Scientist: How does a binder cover a patch of small and greasy side chains while also accommodating the charges of both signs around it? That is the problem posed by this site on a helicase from Streptomycetaceae.

The target sequence is: MRADRWTLTLAAAASREREGHLTVPRKHVEVVEHGGEAHEVKLGVARANARQRRATLAPERLDALTALGMRW

The starting minibinder, 82 residues long, is: NNLKGLSKKEKKSAKKVRKLYKKFLKEIKKLAKNIKKDEKFQDLAMKTFIKFYTAVLKQPPSPEARRIRREMRLTVIKALNQ

Modelled complex:
Amino acid sequence: MRADRWTLTLAAAASREREGHLTVPRKHVEVVEHGGEAHEVKLGVARANARQRRATLAPERLDALTALGMRW
Amino acid sequence: NNLKGLSKKEKKSAKKVRKLYKKFLKEIKKLAKNIKKDEKFQDLAMKTFIKFYTAVLKQPPSPEARRIRREMRLTVIKALNQ
Repeated sequence: MRADRWTLTLAAAASREREGHLTVPRKHVEVVEHGGEAHEVKLGVARANARQRRATLAPERLDALTALGMRW
Repeated sequence: NNLKGLSKKEKKSAKKVRKLYKKFLKEIKKLAKNIKKDEKFQDLAMKTFIKFYTAVLKQPPSPEARRIRREMRLTVIKALNQ
């Protein structure tokens, strides 16, 4: 999928819309629909990994997740 | 799209949200016309998406705001897959 570098951000936007926050269990999977296909995103794991690797995230991705309600 | 039965304040907020959506669509179209669809396009489209999506999030909660945010998510996903 061409959106692989941004898939976490899209899943975060969908979760924020549904829950009003991004504090999800590690086991949480978010389904994102595009191109007529359902994509299962392991948002809980991806969130934990992004927080652990915060210093290596590109500034624009860090800013996007922060704007969506990510707490670091 | 139906604004009937809404208070004056709710109608004003719905119109503002629709204006943000129109601007978002214009910017996405501009990127798609002027930039090769590679990583640079993806980054700029996502930057545009976050800018307008969060601007709508800052508006009072409403069915129209929720609808527009959903449309923004679908639009950017479609753009990234082309």

Colleague: It has to match both shape and charge. All structures and outcomes here are computed rather than measured, with effects on binding judged by a model's scoring of the interface.

Scientist: What does p.Arg73Met, in the binder's third helix, do?

Colleague: It is predicted to be tolerated, with no real change, so the starting design remains the baseline. Arg73 lies against target Ala13, Ala14 and Glu17 and forms a salt bridge with that glutamate. Methionine keeps the packing without the charge, which apparently suffices in this design.

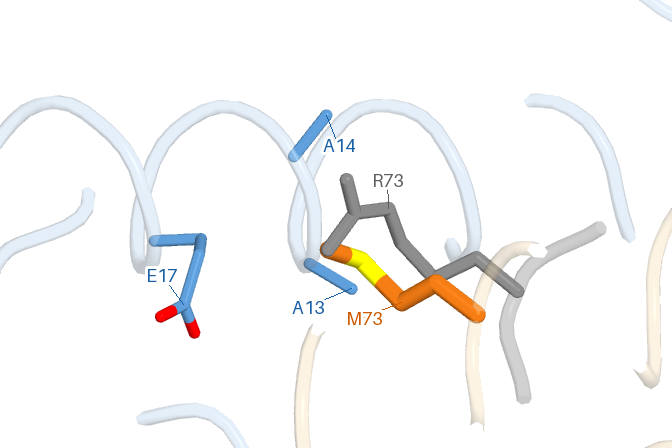
The p.Arg73Met swap, with the old side chain in gray, the new one in orange, and target Ala13, Ala14 and Glu17 in blue. Each close-up shows one of several predicted models, with close polar atoms joined by dashes; the discussion ignores those that don't recur across predictions.

Scientist: And p.Glu39Phe with p.Asp43Tyr, in the second helix?

Colleague: The pair is predicted to weaken binding. Asp43 makes a salt bridge to target Arg5 and a hydrogen bond to target Trp6, while Glu39 grazes Arg5. The variant cannot be placed reliably, but replacing acids with aromatic rings plausibly spoils the charge match.

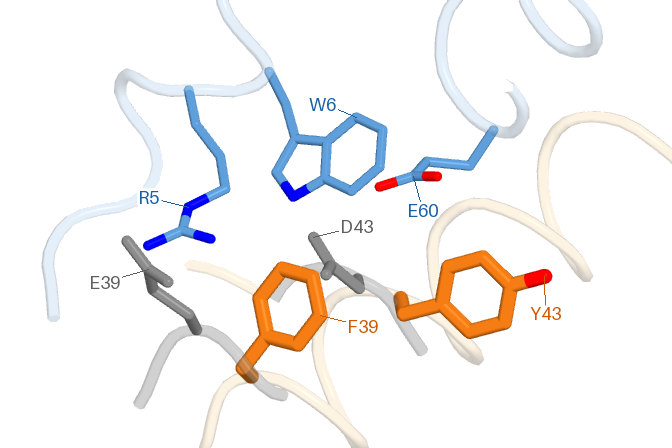
The p.Asp43Tyr and p.Glu39Phe swaps with target Arg5, Trp6 and Glu60.

Scientist: What about p.Leu80Tyr, in the loop at the binder's end?

Colleague: It is expected to hurt. Leu80 only brushes target Leu10, and the variant has no dependable pose, so the contacts leave this unexplained.

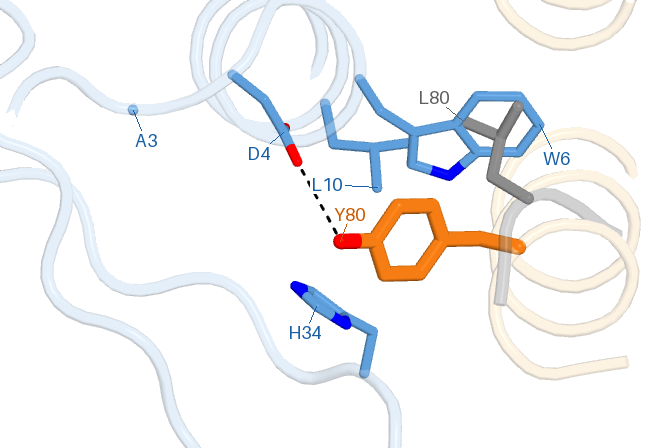
The p.Leu80Tyr swap with target Ala3, Asp4, Trp6, Leu10 and His34.

Scientist: How does p.Asp43Pro fare?

Colleague: The predicted effect is negative. The resulting geometry is uncertain, but proline lacks the carboxylate that suits target Arg5 and Trp6, and it may also distort the helix.

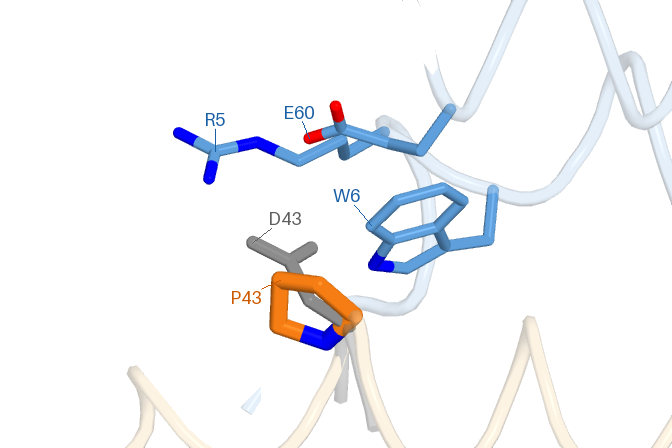
The p.Asp43Pro swap with target Arg5, Trp6 and Glu60.

Scientist: Suppose a trial combines p.Glu39Phe, p.Asp43Glu, p.Phe49Tyr and p.Arg69Glu.

Colleague: That is inferior by the score. Phe39 rests on target Arg2 and Arg5, and Glu43 keeps the Arg5 bridge. However, Tyr49 loosens the second helix's contact with target Ala13. In the third helix, Glu69 replaces a salt bridge to target Glu17 with a nearby like charge, and binder Tyr53 loses its hydrogen bond to Glu17. No single swap can be blamed.

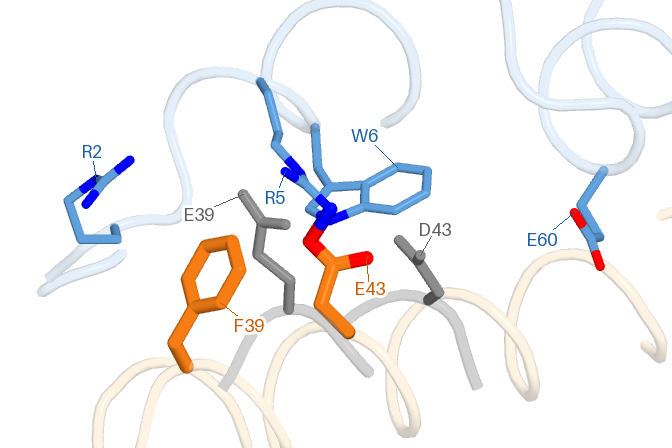
The p.Asp43Glu and p.Glu39Phe swaps with target Arg2, Arg5, Trp6 and Glu60.

Scientist: What happens with p.Gln42Thr, in the second helix?

Colleague: It is predicted to strengthen binding and joins the baseline. Glutamine skims target Arg2, Ala3, Arg5 and Trp6, whereas threonine settles against Ala3. A short, branched side chain may fit that methyl group better than a long, flexible one.

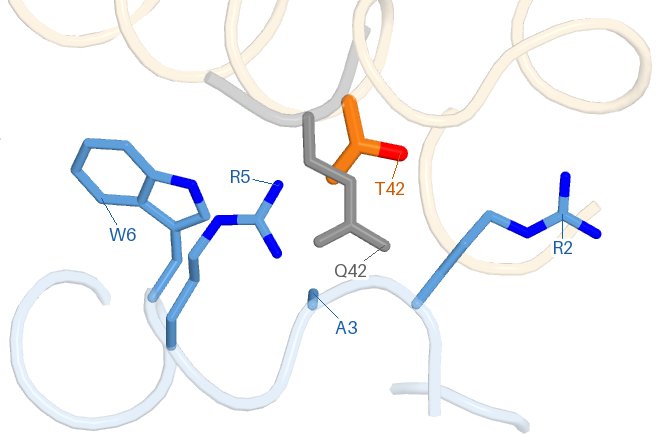
The p.Gln42Thr swap with target Arg2, Ala3, Arg5 and Trp6.

Scientist: And p.Asp38Ser, in the loop before that helix?

Colleague: It is predicted to be damaging. Neither residue touches the target consistently, so the contacts offer no reason.

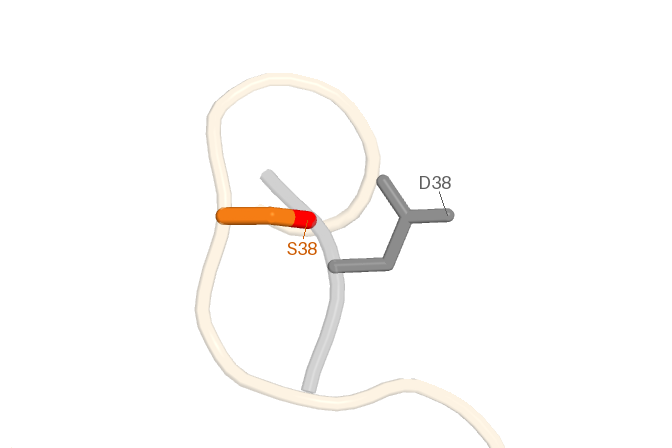
The p.Asp38Ser swap, with no target residue near enough to draw.

Scientist: What does the charge reversal p.Glu39Lys do?

Colleague: It is expected to hurt. Glu39 lightly touches target Arg2 and Arg5, while lysine grazes only Arg2, and binder Lys47 loses a salt bridge to target Glu60. Positive charge is probably unwelcome near those arginines.

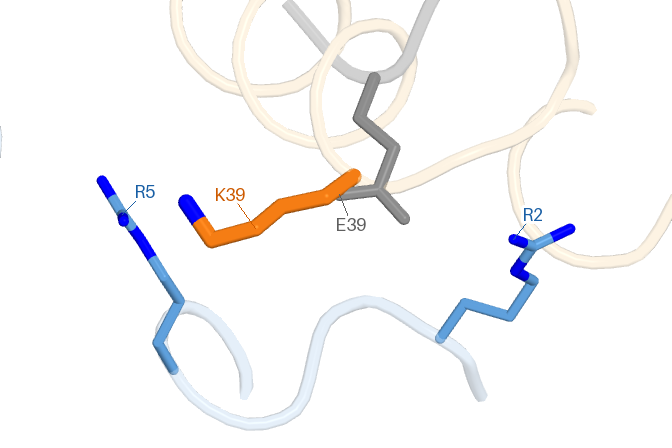
The p.Glu39Lys swap with target Arg2 and Arg5.

Scientist: How about p.Arg69Ala?

Colleague: It is predicted to be advantageous and is carried forward. In this baseline Arg69 has only a marginal contact with target Glu17, as does alanine, so there may be little to lose. Binder Asp43 gains packing against target Trp6, but other contacts disappear, including the Lys47 bridge, leaving the cause unclear.

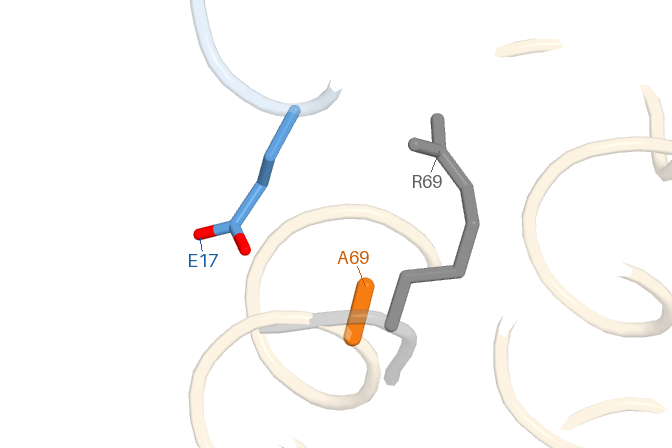
The p.Arg69Ala swap with target Glu17.

Scientist: What comes of p.Asp38Ser, p.Lys40Ala, p.Tyr53Val and p.Leu80Pro together?

Colleague: The set is superior by the score and becomes the baseline. Tyr53, in the second helix, packs against target Ala13 and Leu68 and hydrogen-bonds to Glu17 and the Ala13 backbone; valine merely brushes Leu68. Pro80 gives up leucine's contact with target Ala3, and positions 38 and 40 make no lasting contact. Meanwhile, binder Thr42 and Met46 gain target Met1, and binder Ile50 gains target Thr9, which may compensate. No swap earns individual credit, and p.Asp38Ser alone is unfavorable in its earlier trial.

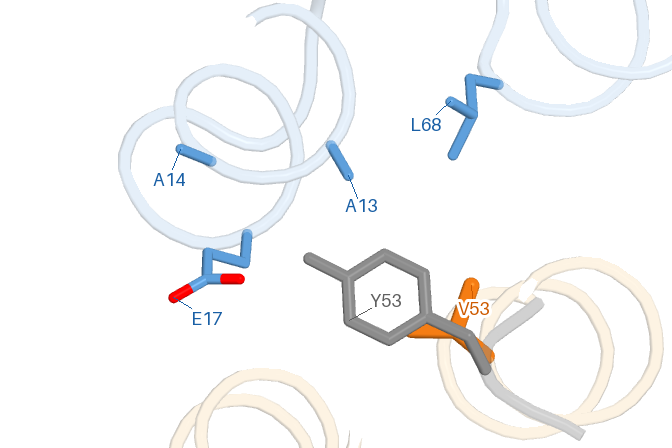
The p.Tyr53Val swap with target Ala13, Ala14, Glu17 and Leu68.

Scientist: And p.Thr42Asp, p.Asp43Glu, p.Lys47Arg and p.Ala69Pro?

Colleague: They are predicted to weaken binding greatly. They alter the residues holding target Met1, Ala3, Arg5, Trp6 and Glu60, and put proline inside the third helix. Without a trustworthy pose or separate trials, any of them could be responsible.

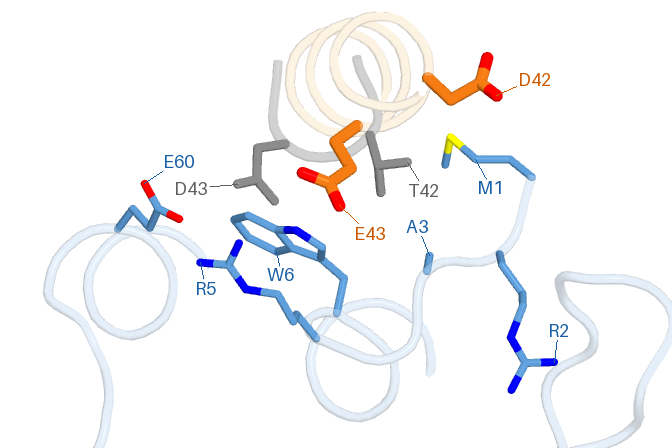
The p.Thr42Asp and p.Asp43Glu swaps, laid onto the earlier design's pose, with target Met1, Ala3, Arg5, Trp6 and Glu60.

Scientist: What about p.Ala45Phe, p.Phe49Asn, p.Arg70Gln and p.Arg73Lys?

Colleague: The predicted effect is strongly negative. In the baseline, Ala45 grazes target Met1, Phe49 covers target Ala13, and both arginines engage target Glu17. The variant's placement is uncertain, though losing the aromatic cover and shortening the arginines could both contribute.

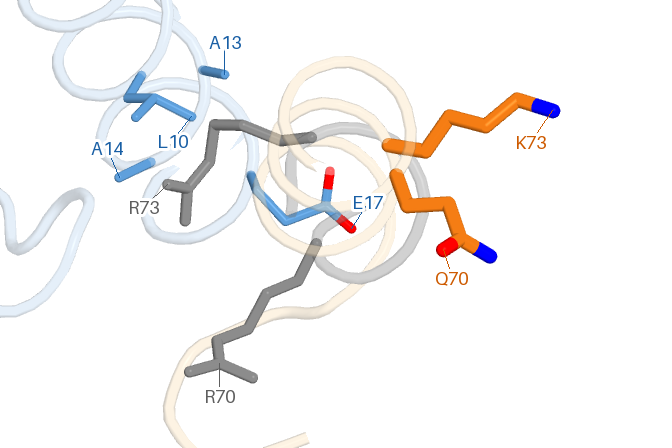
The p.Arg73Lys and p.Arg70Gln swaps with target Leu10, Ala13, Ala14 and Glu17.

Scientist: How does p.Ala45Gln, in the second helix, do?

Colleague: It is expected to hurt badly. Glutamine finds no stable partner, and binder Glu39, Thr42 and Met46 lose their respective holds on target Arg5, Ala3 and Met1. A larger residue here may disturb the seating of the target's N-terminal segment.

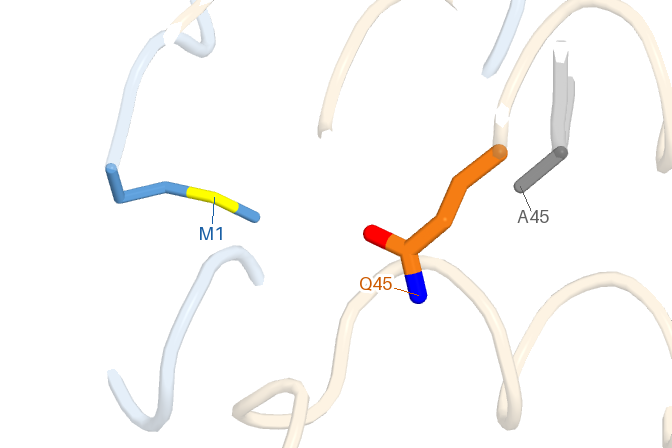
The p.Ala45Gln swap with target Met1.

Scientist: What does p.Glu39Lys do on the present baseline?

Colleague: It is far inferior by the score. Glu39 now forms a salt bridge with target Arg5. Lysine makes no steady contact, and binder Thr42 loses target Ala3. Having a bridge to break may explain the larger penalty this time.

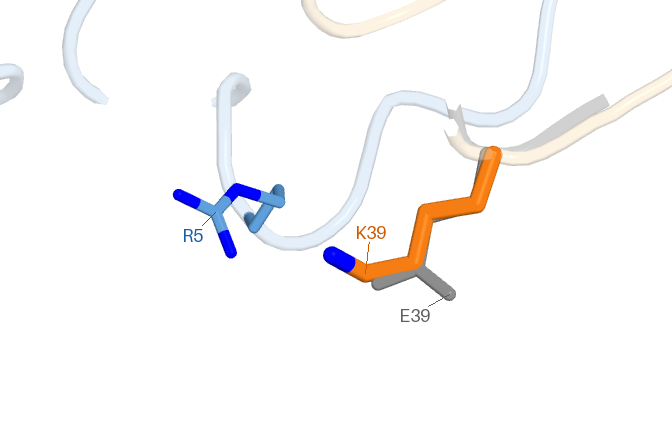
The p.Glu39Lys swap with target Arg5.

Scientist: And p.Arg73Gln?

Colleague: It is predicted to be highly damaging. No reliable pose emerges, but glutamine cannot keep the salt bridge to target Glu17 and probably covers Ala13 and Ala14 poorly. Methionine, also neutral, is tolerated in the starting design, perhaps because it is greasier, or because binder Tyr53 and Arg69 still engage Glu17 there.

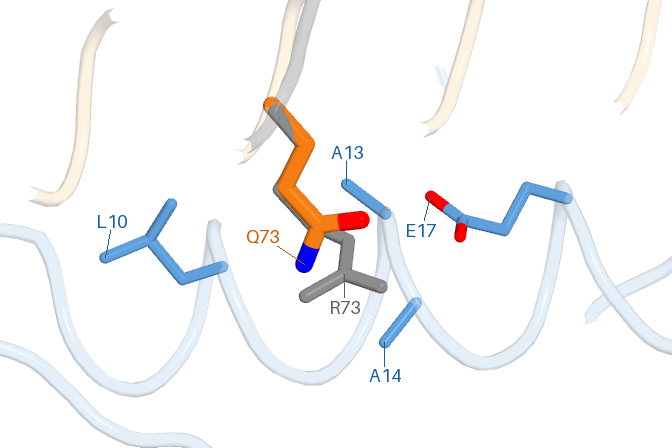
The p.Arg73Gln swap, laid onto the earlier design's pose, with target Leu10, Ala13, Ala14 and Glu17.

Scientist: What about the loop swaps p.Lys37Pro and p.Ala79Tyr?

Colleague: They are expected to help, and both are kept. Position 37 stays off the target, and position 79 only skims target Met1 before and after. Binder Arg73 trades target Ala13 for Leu10, and Met46 loses target Thr9. Proline might stiffen its loop, but the contacts do not explain the gain.

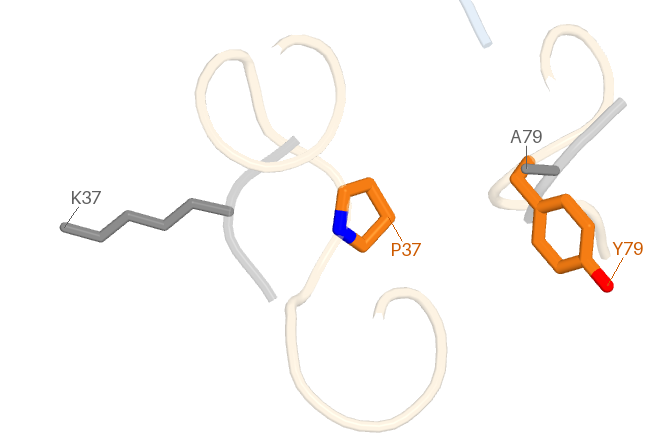
The p.Ala79Tyr and p.Lys37Pro swaps, with no target residue near enough to draw.

Scientist: Which design is best overall?

Colleague: This last one, which is far superior to the start by the score and has a confidently predicted interface. It carries p.Lys37Pro, p.Asp38Ser, p.Lys40Ala, p.Gln42Thr, p.Tyr53Val, p.Arg69Ala, p.Ala79Tyr and p.Leu80Pro.

Its sequence is: NNLKGLSKKEKKSAKKVRKLYKKFLKEIKKLAKNIKPSEAFTDLAMKTFIKFVTAVLKQPPSPEARRIAREMRLTVIKYPNQ

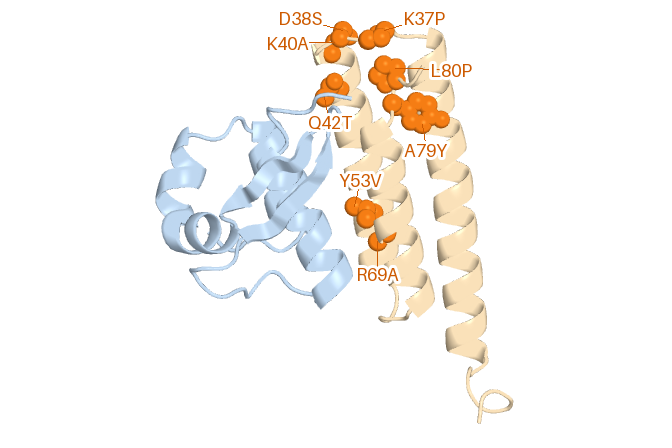
The final complex, with the target in pale blue, the binder in pale orange, and side chains that differ from the start as orange spheres.

Scientist: So what does this target want from a binder?

Colleague: The predictions favor a largely nonpolar center. Binder Met46 lies on target Met1, Trp6 and Leu10, Phe49 on Ala13, Ile50 on Thr9, Ala64 and Leu68, Thr54 on Ala67, and Ile77 on Leu10 and His34, though none is tested alone. Around it they favor complementary charges: binder Glu39 and Asp43 for target Arg5, Lys47 for Glu60, and a long Arg73 that packs while reaching Glu17. Compact residues suit binder positions 42, 45 and 69. They disfavor lysine at 39, proline at 43, extra bulk at 45, and a shorter, neutral polar side chain at 73.